# Reshaping a nanobody against a crab helix-turn-helix protein

The target is an HTH psq-type domain-containing protein from Portunus trituberculatus.

Target sequence: MAPKRPTPSTPSAAKKRKVLSLAQKMEVIESVEGGVGWTEAAKKFGLHEASVRTIYKARDKIRQSVH

Starting nanobody, numbered sequentially along the chain: QVQLVESGGGLVQAGDSLRLSCAASGRTSSYYTNGWFRQALGKEREFVAVITSSVGFTYYTDSVKGRFTISRDNAKNTVYLQMNSLKPEDTAVYYCARKEPRGPFNPNDLDEWDYWGQGTQVTVSS

Folding the sequences together gives this model.
């Protein structure tokens, strides 16, 4: 049995990236469905416009993941 | 295929409150957007408020912010507009509307909305 090498766990001092929960993704989806445009939603949520479009395209899957 | 019926309009005095209802019937999707509009005599129909069906994102035109509240009761398939601190300028026929979500849209573009109610008159006397 080969030994496993642990991955270094020392945290980086690098600035943390924004990560959206499923609930926050639902807020993106429903903002768009309420009439907020791609650019305005991106600004509101701190996302690239492409990310907003990707979240919206995945809306059925995201909705199924939120009870 | 979807029918919308407004109710709750009437004649009130400035400062009064009134609650409008929009009952929906017929086959609907699981996800939709509801709106309220109004049309004063001699003016174009204008956007008032919107609510979405799951999270309940809301947005209001500036002239009603803080006075009007849109809400929903999904069990009754009904959308409400609570109108407080009414002014003579709020006098209009109020319409509810519903659309299926198709991506970003301009709520003020009346052609975006798939279904409309018949309207209910609200008259606010000074």
């Amino acid at each position: 049995m080969a030994p496993k090498r642990p991955t270094p766990s020392t945290p980086s001092a690098a600035k943390k990236r924004k990560v959206l929960s499923l609930a926050q993704k639902m807020e993106v989806i429903e903002s768009v469905e309420g009439g907020v445009g791609w650019t305005e939603a991106a600004k509101k949520f701190g996302l690239h416009e492409a990310s907003v479009r990707t979240i919206y395209k995945a809306r059925d899957k995201i909705r199924q993941s939120v009870h | 295929q979807v029918q919308l019926v407004e109710s709750g309009g009437g004649l009130v005095q400035a400062g009064d409150s009134l609650r409008l209802s929009c009952a929906a019937s017929g086959r609907t999707s699981s996800y939709y957007t509801n709106g309220w509009f109004r049309q004063a005599l001699g003016k174009e129909r204008e956007f008032v408020a919107v609510i979405t069906s799951s999270v309940g994102f809301t947005y209001y035109t500036d002239s009603v912010k803080g006075r009007f509240t849109i809400s929903r009761d999904n069990a009754k398939n009904t959308v409400y507009l609570q109108m407080n601190s009414l002014k003579p300028e709020d006098t209009a026929v109020y319409y509810c509307a519903r659309k299926e979500p198709r991506g970003p849209f301009n709520p003020n573009d009346l052609d975006e909305w798939d279904y409309w109610g018949q309207g209910t008159q609200v008259t606010v006397s000074s």

All structures and binding outcomes here come from a model's predictions, and none has been measured in the lab.

## The CDRs around the target's helix and loop

Step 1 makes two nanobody mutations, V50L and P104S. V50 in CDR2 only grazes target G34, while P104 in CDR3 rests against target V32, G37 and W38. Computed binding goes down, and the model cannot place the variant reliably. Serine may be too small and polar for that hydrophobic patch, though V50L could contribute.

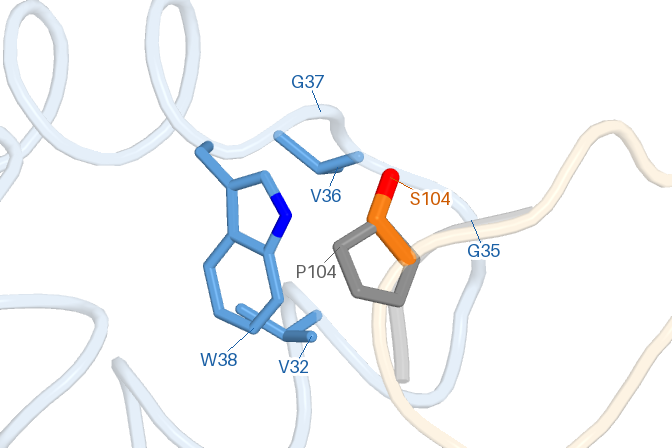
P104S near target V32, G37 and W38, with the old side chain in gray, the new one in orange and target residues in blue. Here and below, any dashes link polar atoms that lie close in one sampled model; the text follows the consensus of the predictions, so the two can differ.

Step 2 combines Y31R, T52K, S54A and F105Y. In the parent sequence, Y31 lies against target R63, T52 and the backbone of S54 hydrogen-bond to target E30, and F105 covers target G34 and G35. The variant ranks far lower, with no dependable binding position. Lysine might seem a natural partner for E30, but it is probably too long to reproduce threonine's close hydrogen bond. Any of the other mutations could also be responsible.

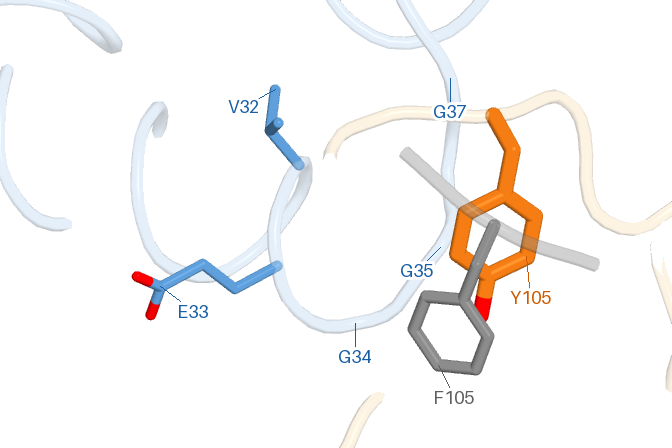
F105Y beside target E33, G34 and G35.

Step 3 tries Y31D and T52Q, replacing the ring next to target R63 and the threonine that touches target E30 and E33. Predicted binding is much weaker, and the placement is uncertain. An aspartate that could pair with R63 is not enough here, perhaps because the ring or the short hydroxyl side chain matters more.

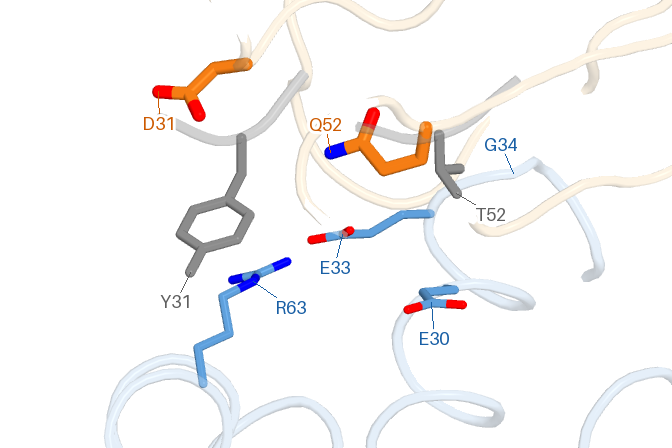
T52Q and Y31D with target E30, E33, G34 and R63.

In step 4, the mutations are Y31Q, V50I, G103N and P104L. Besides the contacts with target R63, G34 and the V32/W38 patch, these involve G103, whose backbone hydrogen-bonds to target Y56. The modelled interface deteriorates sharply, leaving no trustworthy arrangement. Glycine allows backbone angles that other residues find costly, so CDR3 may be distorted, although four simultaneous mutations obscure the cause.

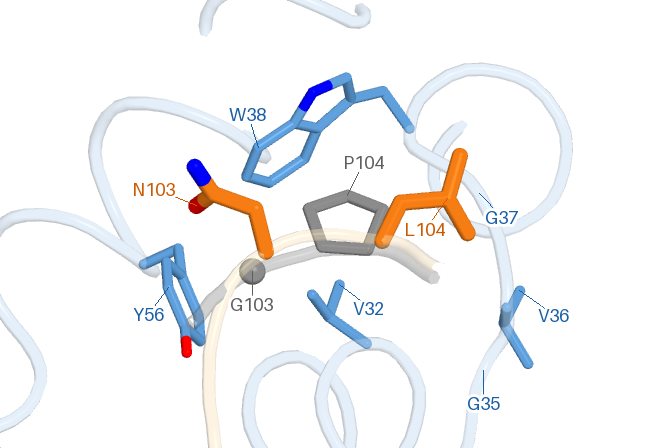
P104L and G103N overlaid on the parent's pose, near target V32, W38 and Y56.

Step 5 changes only that CDR3 pair, with G103M and P104M at the contacts to target Y56, V32, G37 and W38. Predicted binding is reduced, and the model settles on no clear complex. Methionine is hydrophobic, but two long, flexible side chains may not preserve the turn made by glycine and proline.

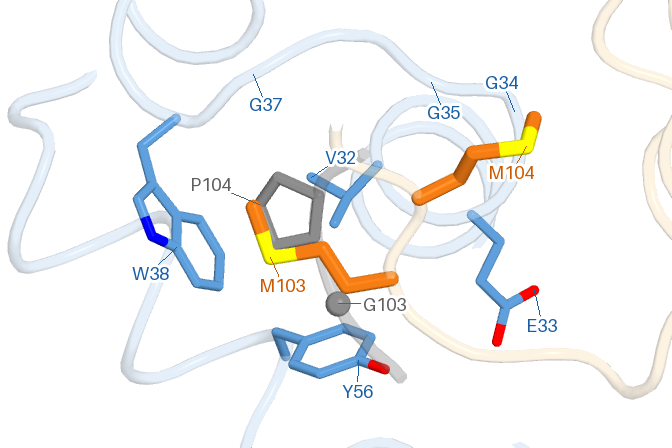
P104M and G103M alongside target V32, G37, W38 and Y56.

## The CDR2 tip and the contacts near E30

Step 6 introduces V55I and P107K. V55 sits against target M26 and E30 and makes a backbone hydrogen bond to E30, while P107 touches target G35. Computed binding goes up, and both mutations enter the parent sequence.

I55 keeps valine's contacts and also reaches target E27, whereas K107 only brushes target G34 and G35. Isoleucine's extra carbon plausibly covers more of the helix, and lysine adds positive charge near an acidic surface. The two effects cannot be separated.

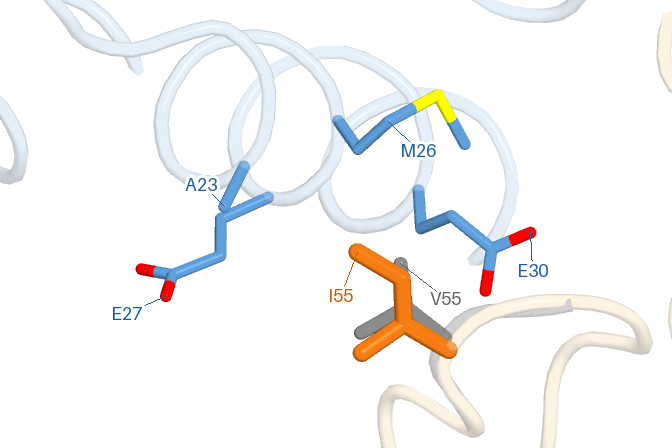
V55I against target M26, E27 and E30.

Step 7 brings S53A, I55V, G103D and F105K. S53 is at the fringe of target E30, I55 spans target M26, E27 and E30, G103 bonds to target Y56, and F105 covers target G34 and G35. Predicted binding is greatly reduced, with no convincing docked structure. Valine was already compatible with position 55 in the starting design, so the new charges in CDR3 are likelier causes.

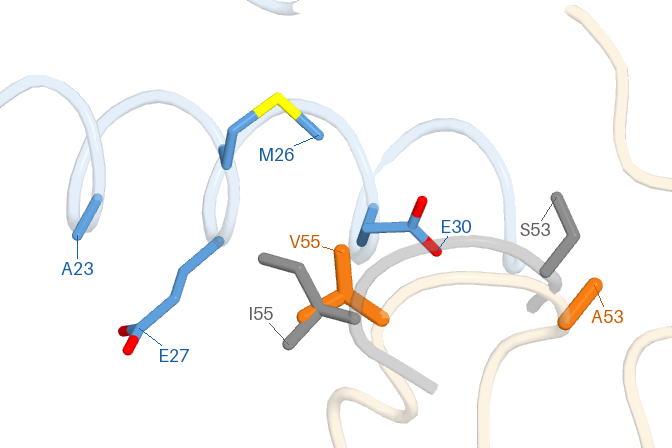
I55V and S53A near target M26, E27 and E30.

Step 8 pairs S54T, at a backbone hydrogen bond to target E30, with P104R, at the contact with target V32, G37 and W38. This variant ranks much lower and cannot be positioned with confidence. Arginine's charged tip seems a poor match for valine and tryptophan, and a branched threonine might also crowd the CDR2 turn.

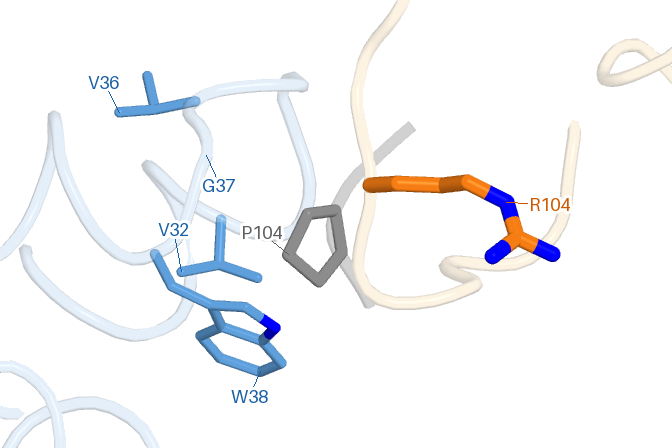
P104R superimposed on the parent's pose beside target V32, G37 and W38.

Step 9 applies Y31Q, T33S, T52Y and G56R. Y31 meets target R63, T33 hydrogen-bonds to the backbone of target E33, and both T52 and the G56 backbone bond to target E30. Computed binding goes down steeply, and the geometry is unresolved. Three hydrogen-bonding positions change at once, which may unseat the nanobody from the helix.

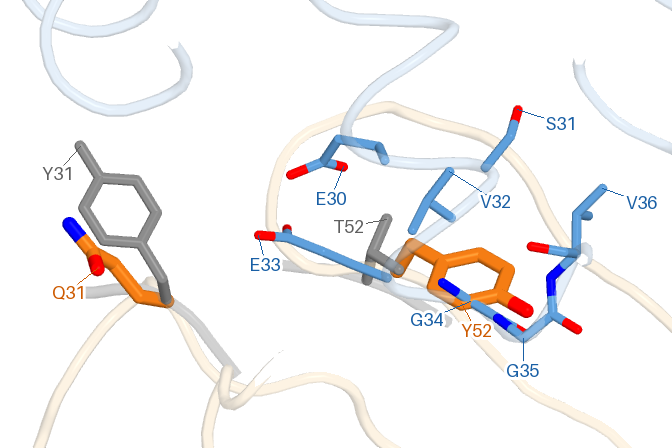
T52Y and Y31Q laid onto the parent's pose, with target residues E30 through V36.

Step 10 consists of Y31I, T52S, S54R and P104N, at the contacts with target R63, E30, E33 and the V32/W38 patch. Predicted binding is far weaker, with no reliable model of the complex. Serine keeps the hydroxyl at position 52, but it arrives with three less conservative mutations, including a polar asparagine facing the hydrophobic patch, so its own effect is unknown.

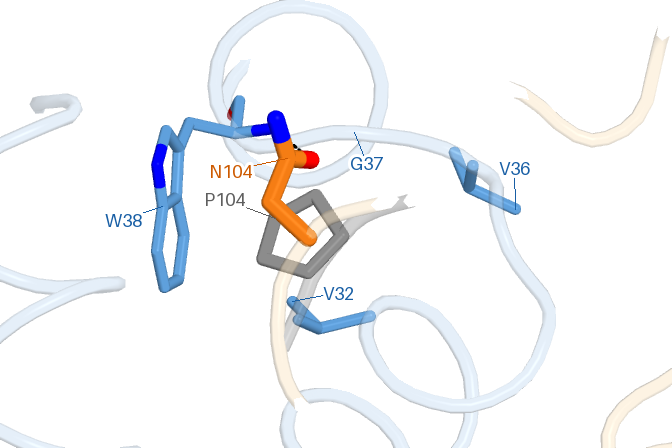
P104N next to target V32, G37 and W38.

## The surface around G34 and V36

Step 11 makes G56Y and F57V in CDR2. The G56 backbone bonds to target E30, and F57 spreads over target E30, S31, G34 and V36. Predicted binding is essentially unchanged, so the parent sequence stays.

The new tyrosine only skims E30, and V57 retains just E30 from the ring's contacts. However, nanobody S53 and S54 gain hydrogen bonds to E30, and Y59 reaches target G34. The loop appears to compensate by redistributing its contacts.

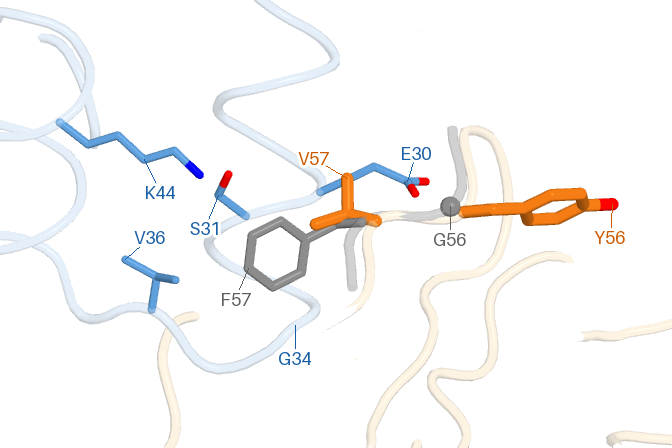
F57V and G56Y near target E30, S31, G34 and V36.

Step 12 turns to CDR3 with P101G and F105L. P101 leans on target E33, and F105 on target G34 and G35. The variant ranks about level with the parent sequence and is not carried forward.

G101 makes no lasting contact, while L105 still covers both glycines and adds a backbone-to-backbone hydrogen bond with target V32. Nanobody V50, F57 and Y59 gain contacts with target G34, K44 and V36, respectively. Meanwhile, Y31 leaves target R63, T52 leaves target E33, and S54 loses its backbone bond to target E30. Gains and losses seem to cancel.

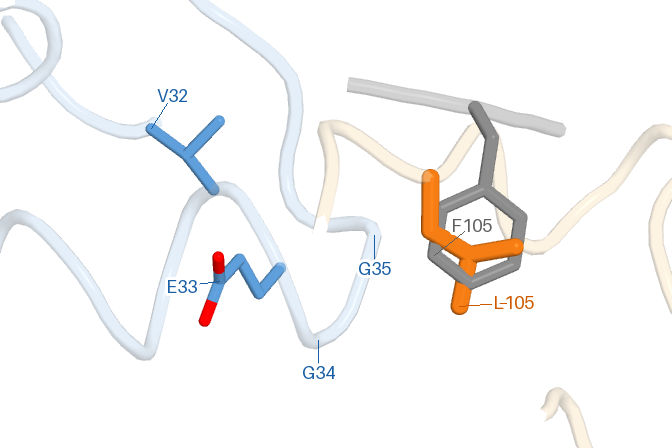
F105L with target V32, G34 and G35.

Step 13 combines G56Y, at the backbone bond to target E30, with P104L, at target V32, G37 and W38. The modelled interface deteriorates badly, and no credible placement emerges. Because G56Y was tolerated in step 11, leucine is the stronger suspect, although the tyrosine may have needed F57V to make room.

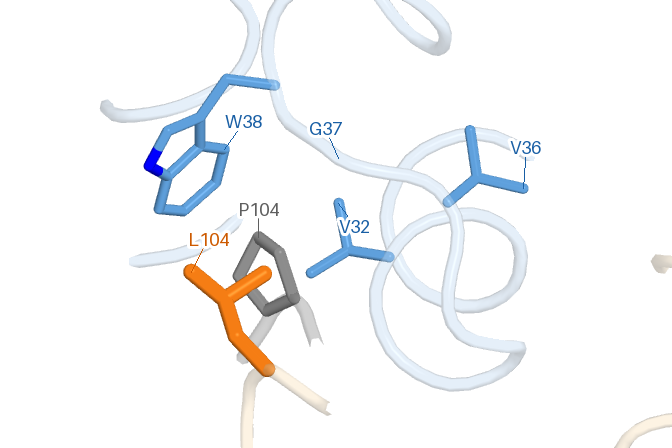
P104L facing target V32, G37 and W38.

Step 14 tries F57T and G103P, replacing the ring over target E30, S31, G34 and V36 and the glycine bonded to target Y56. Computed binding goes down a long way, and the nanobody's position is uncertain. Proline restricts the backbone and has no amide hydrogen, so it may disrupt the CDR3 turn. Similarly sized valine was tolerated at 57, though threonine's polarity could matter.

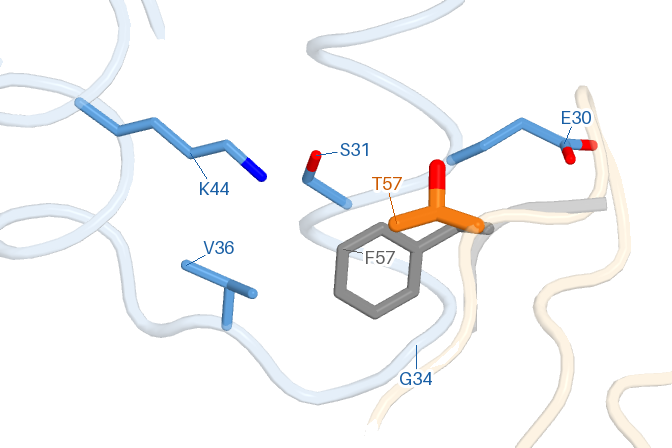
F57T overlaid on the parent's pose near target E30, S31, G34 and V36.

Step 15 makes N34D in CDR1 and Y59L in CDR2, where neither original residue touches the target consistently. Predicted binding is improved, and both mutations join the parent sequence.

Nanobody D34 still has no steady contact, L59 lightly touches target G34 and V36, and nanobody V50 now rests on target G34. The surfaces may fit a little more closely, but these modest changes do not fully explain the gain.

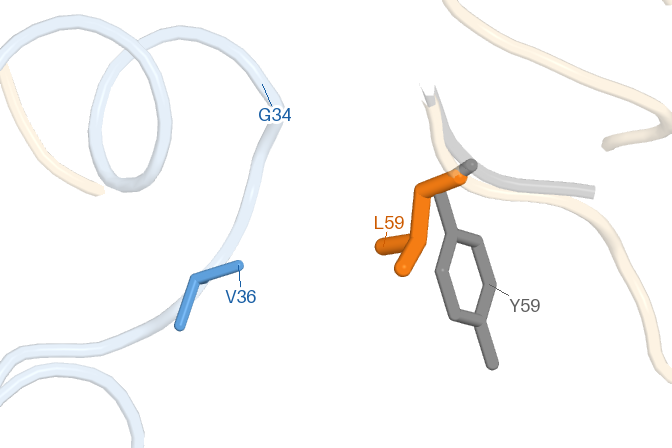
Y59L beside target G34 and V36.

Step 16 combines Y31F, L59F, P101E and P104F. In the parent sequence, Y31 touches target R63, L59 grazes target G34 and V36, P101 meets target E33, and P104 lies against target V32 and W38. Predicted binding is stronger, and all four mutations are kept.

F31 shifts to target E33, F59 covers target V36, E40 and K44, and E101 has no steady contact. F104 keeps V32 and W38, adds target Y56, and takes over the backbone hydrogen bond that G103 made to it. Nanobody T33 gains target G34 as V50 and F57 lose it, F57 reaches target K44, and S54 gains a hydrogen bond to target E30. A flat ring between tryptophan and tyrosine may offer what the earlier replacements at 104 lacked, but no single mutation can be credited.

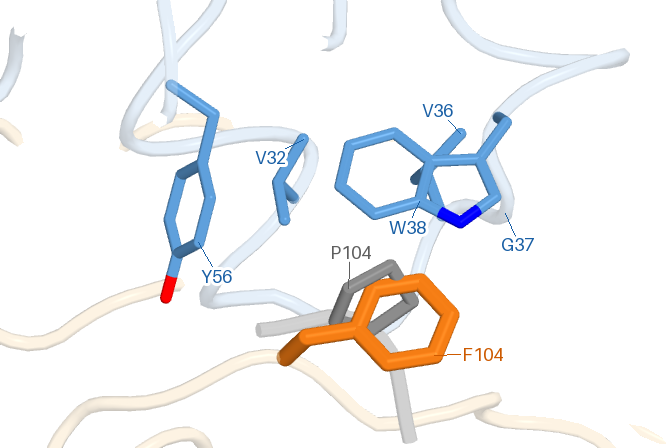
P104F among target V32, W38 and Y56.

## The whole interface

The design from step 16 is the best overall, carrying Y31F, N34D, V55I, Y59F, P101E, P104F and P107K. It ranks far higher than the start, with a moderately confident predicted interface.

Its sequence is: QVQLVESGGGLVQAGDSLRLSCAASGRTSSFYTDGWFRQALGKEREFVAVITSSIGFTFYTDSVKGRFTISRDNAKNTVYLQMNSLKPEDTAVYYCARKEERGFFNKNDLDEWDYWGQGTQVTVSS

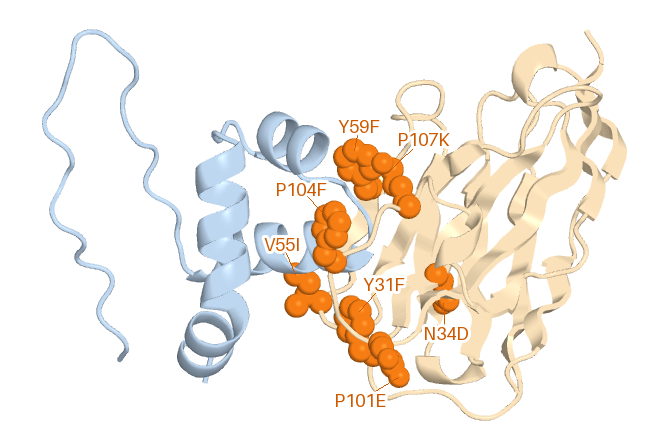
The whole complex, with the target in pale blue, the nanobody in pale orange and side chains that differ from the start as orange spheres.

## What this target wants

Around target E30 and E33, the predictions favor short hydrogen-bonding side chains: nanobody T33, T52 and S54. Positive charges complement them, with nanobody R102 forming salt bridges to both glutamates, despite lying close to target R63, and K107 pairing with target E40.

The surrounding surface favors hydrophobic cover. Nanobody I55 lies along target M26 and E27, F31 meets target E33, F57 and F59 flank target V36 and K44, and F104 sits against target V32, W38 and Y56. Over target G34 and G35, position 105 accepts phenylalanine or, alongside P101G, leucine.

The predictions argue against replacing nanobody T52 or G103, and against nonaromatic residues at 31. At 104, they favor phenylalanine or proline over the polar, charged and aliphatic alternatives tried. Every such variant carried other mutations too, so these cautions are patterns across combinations.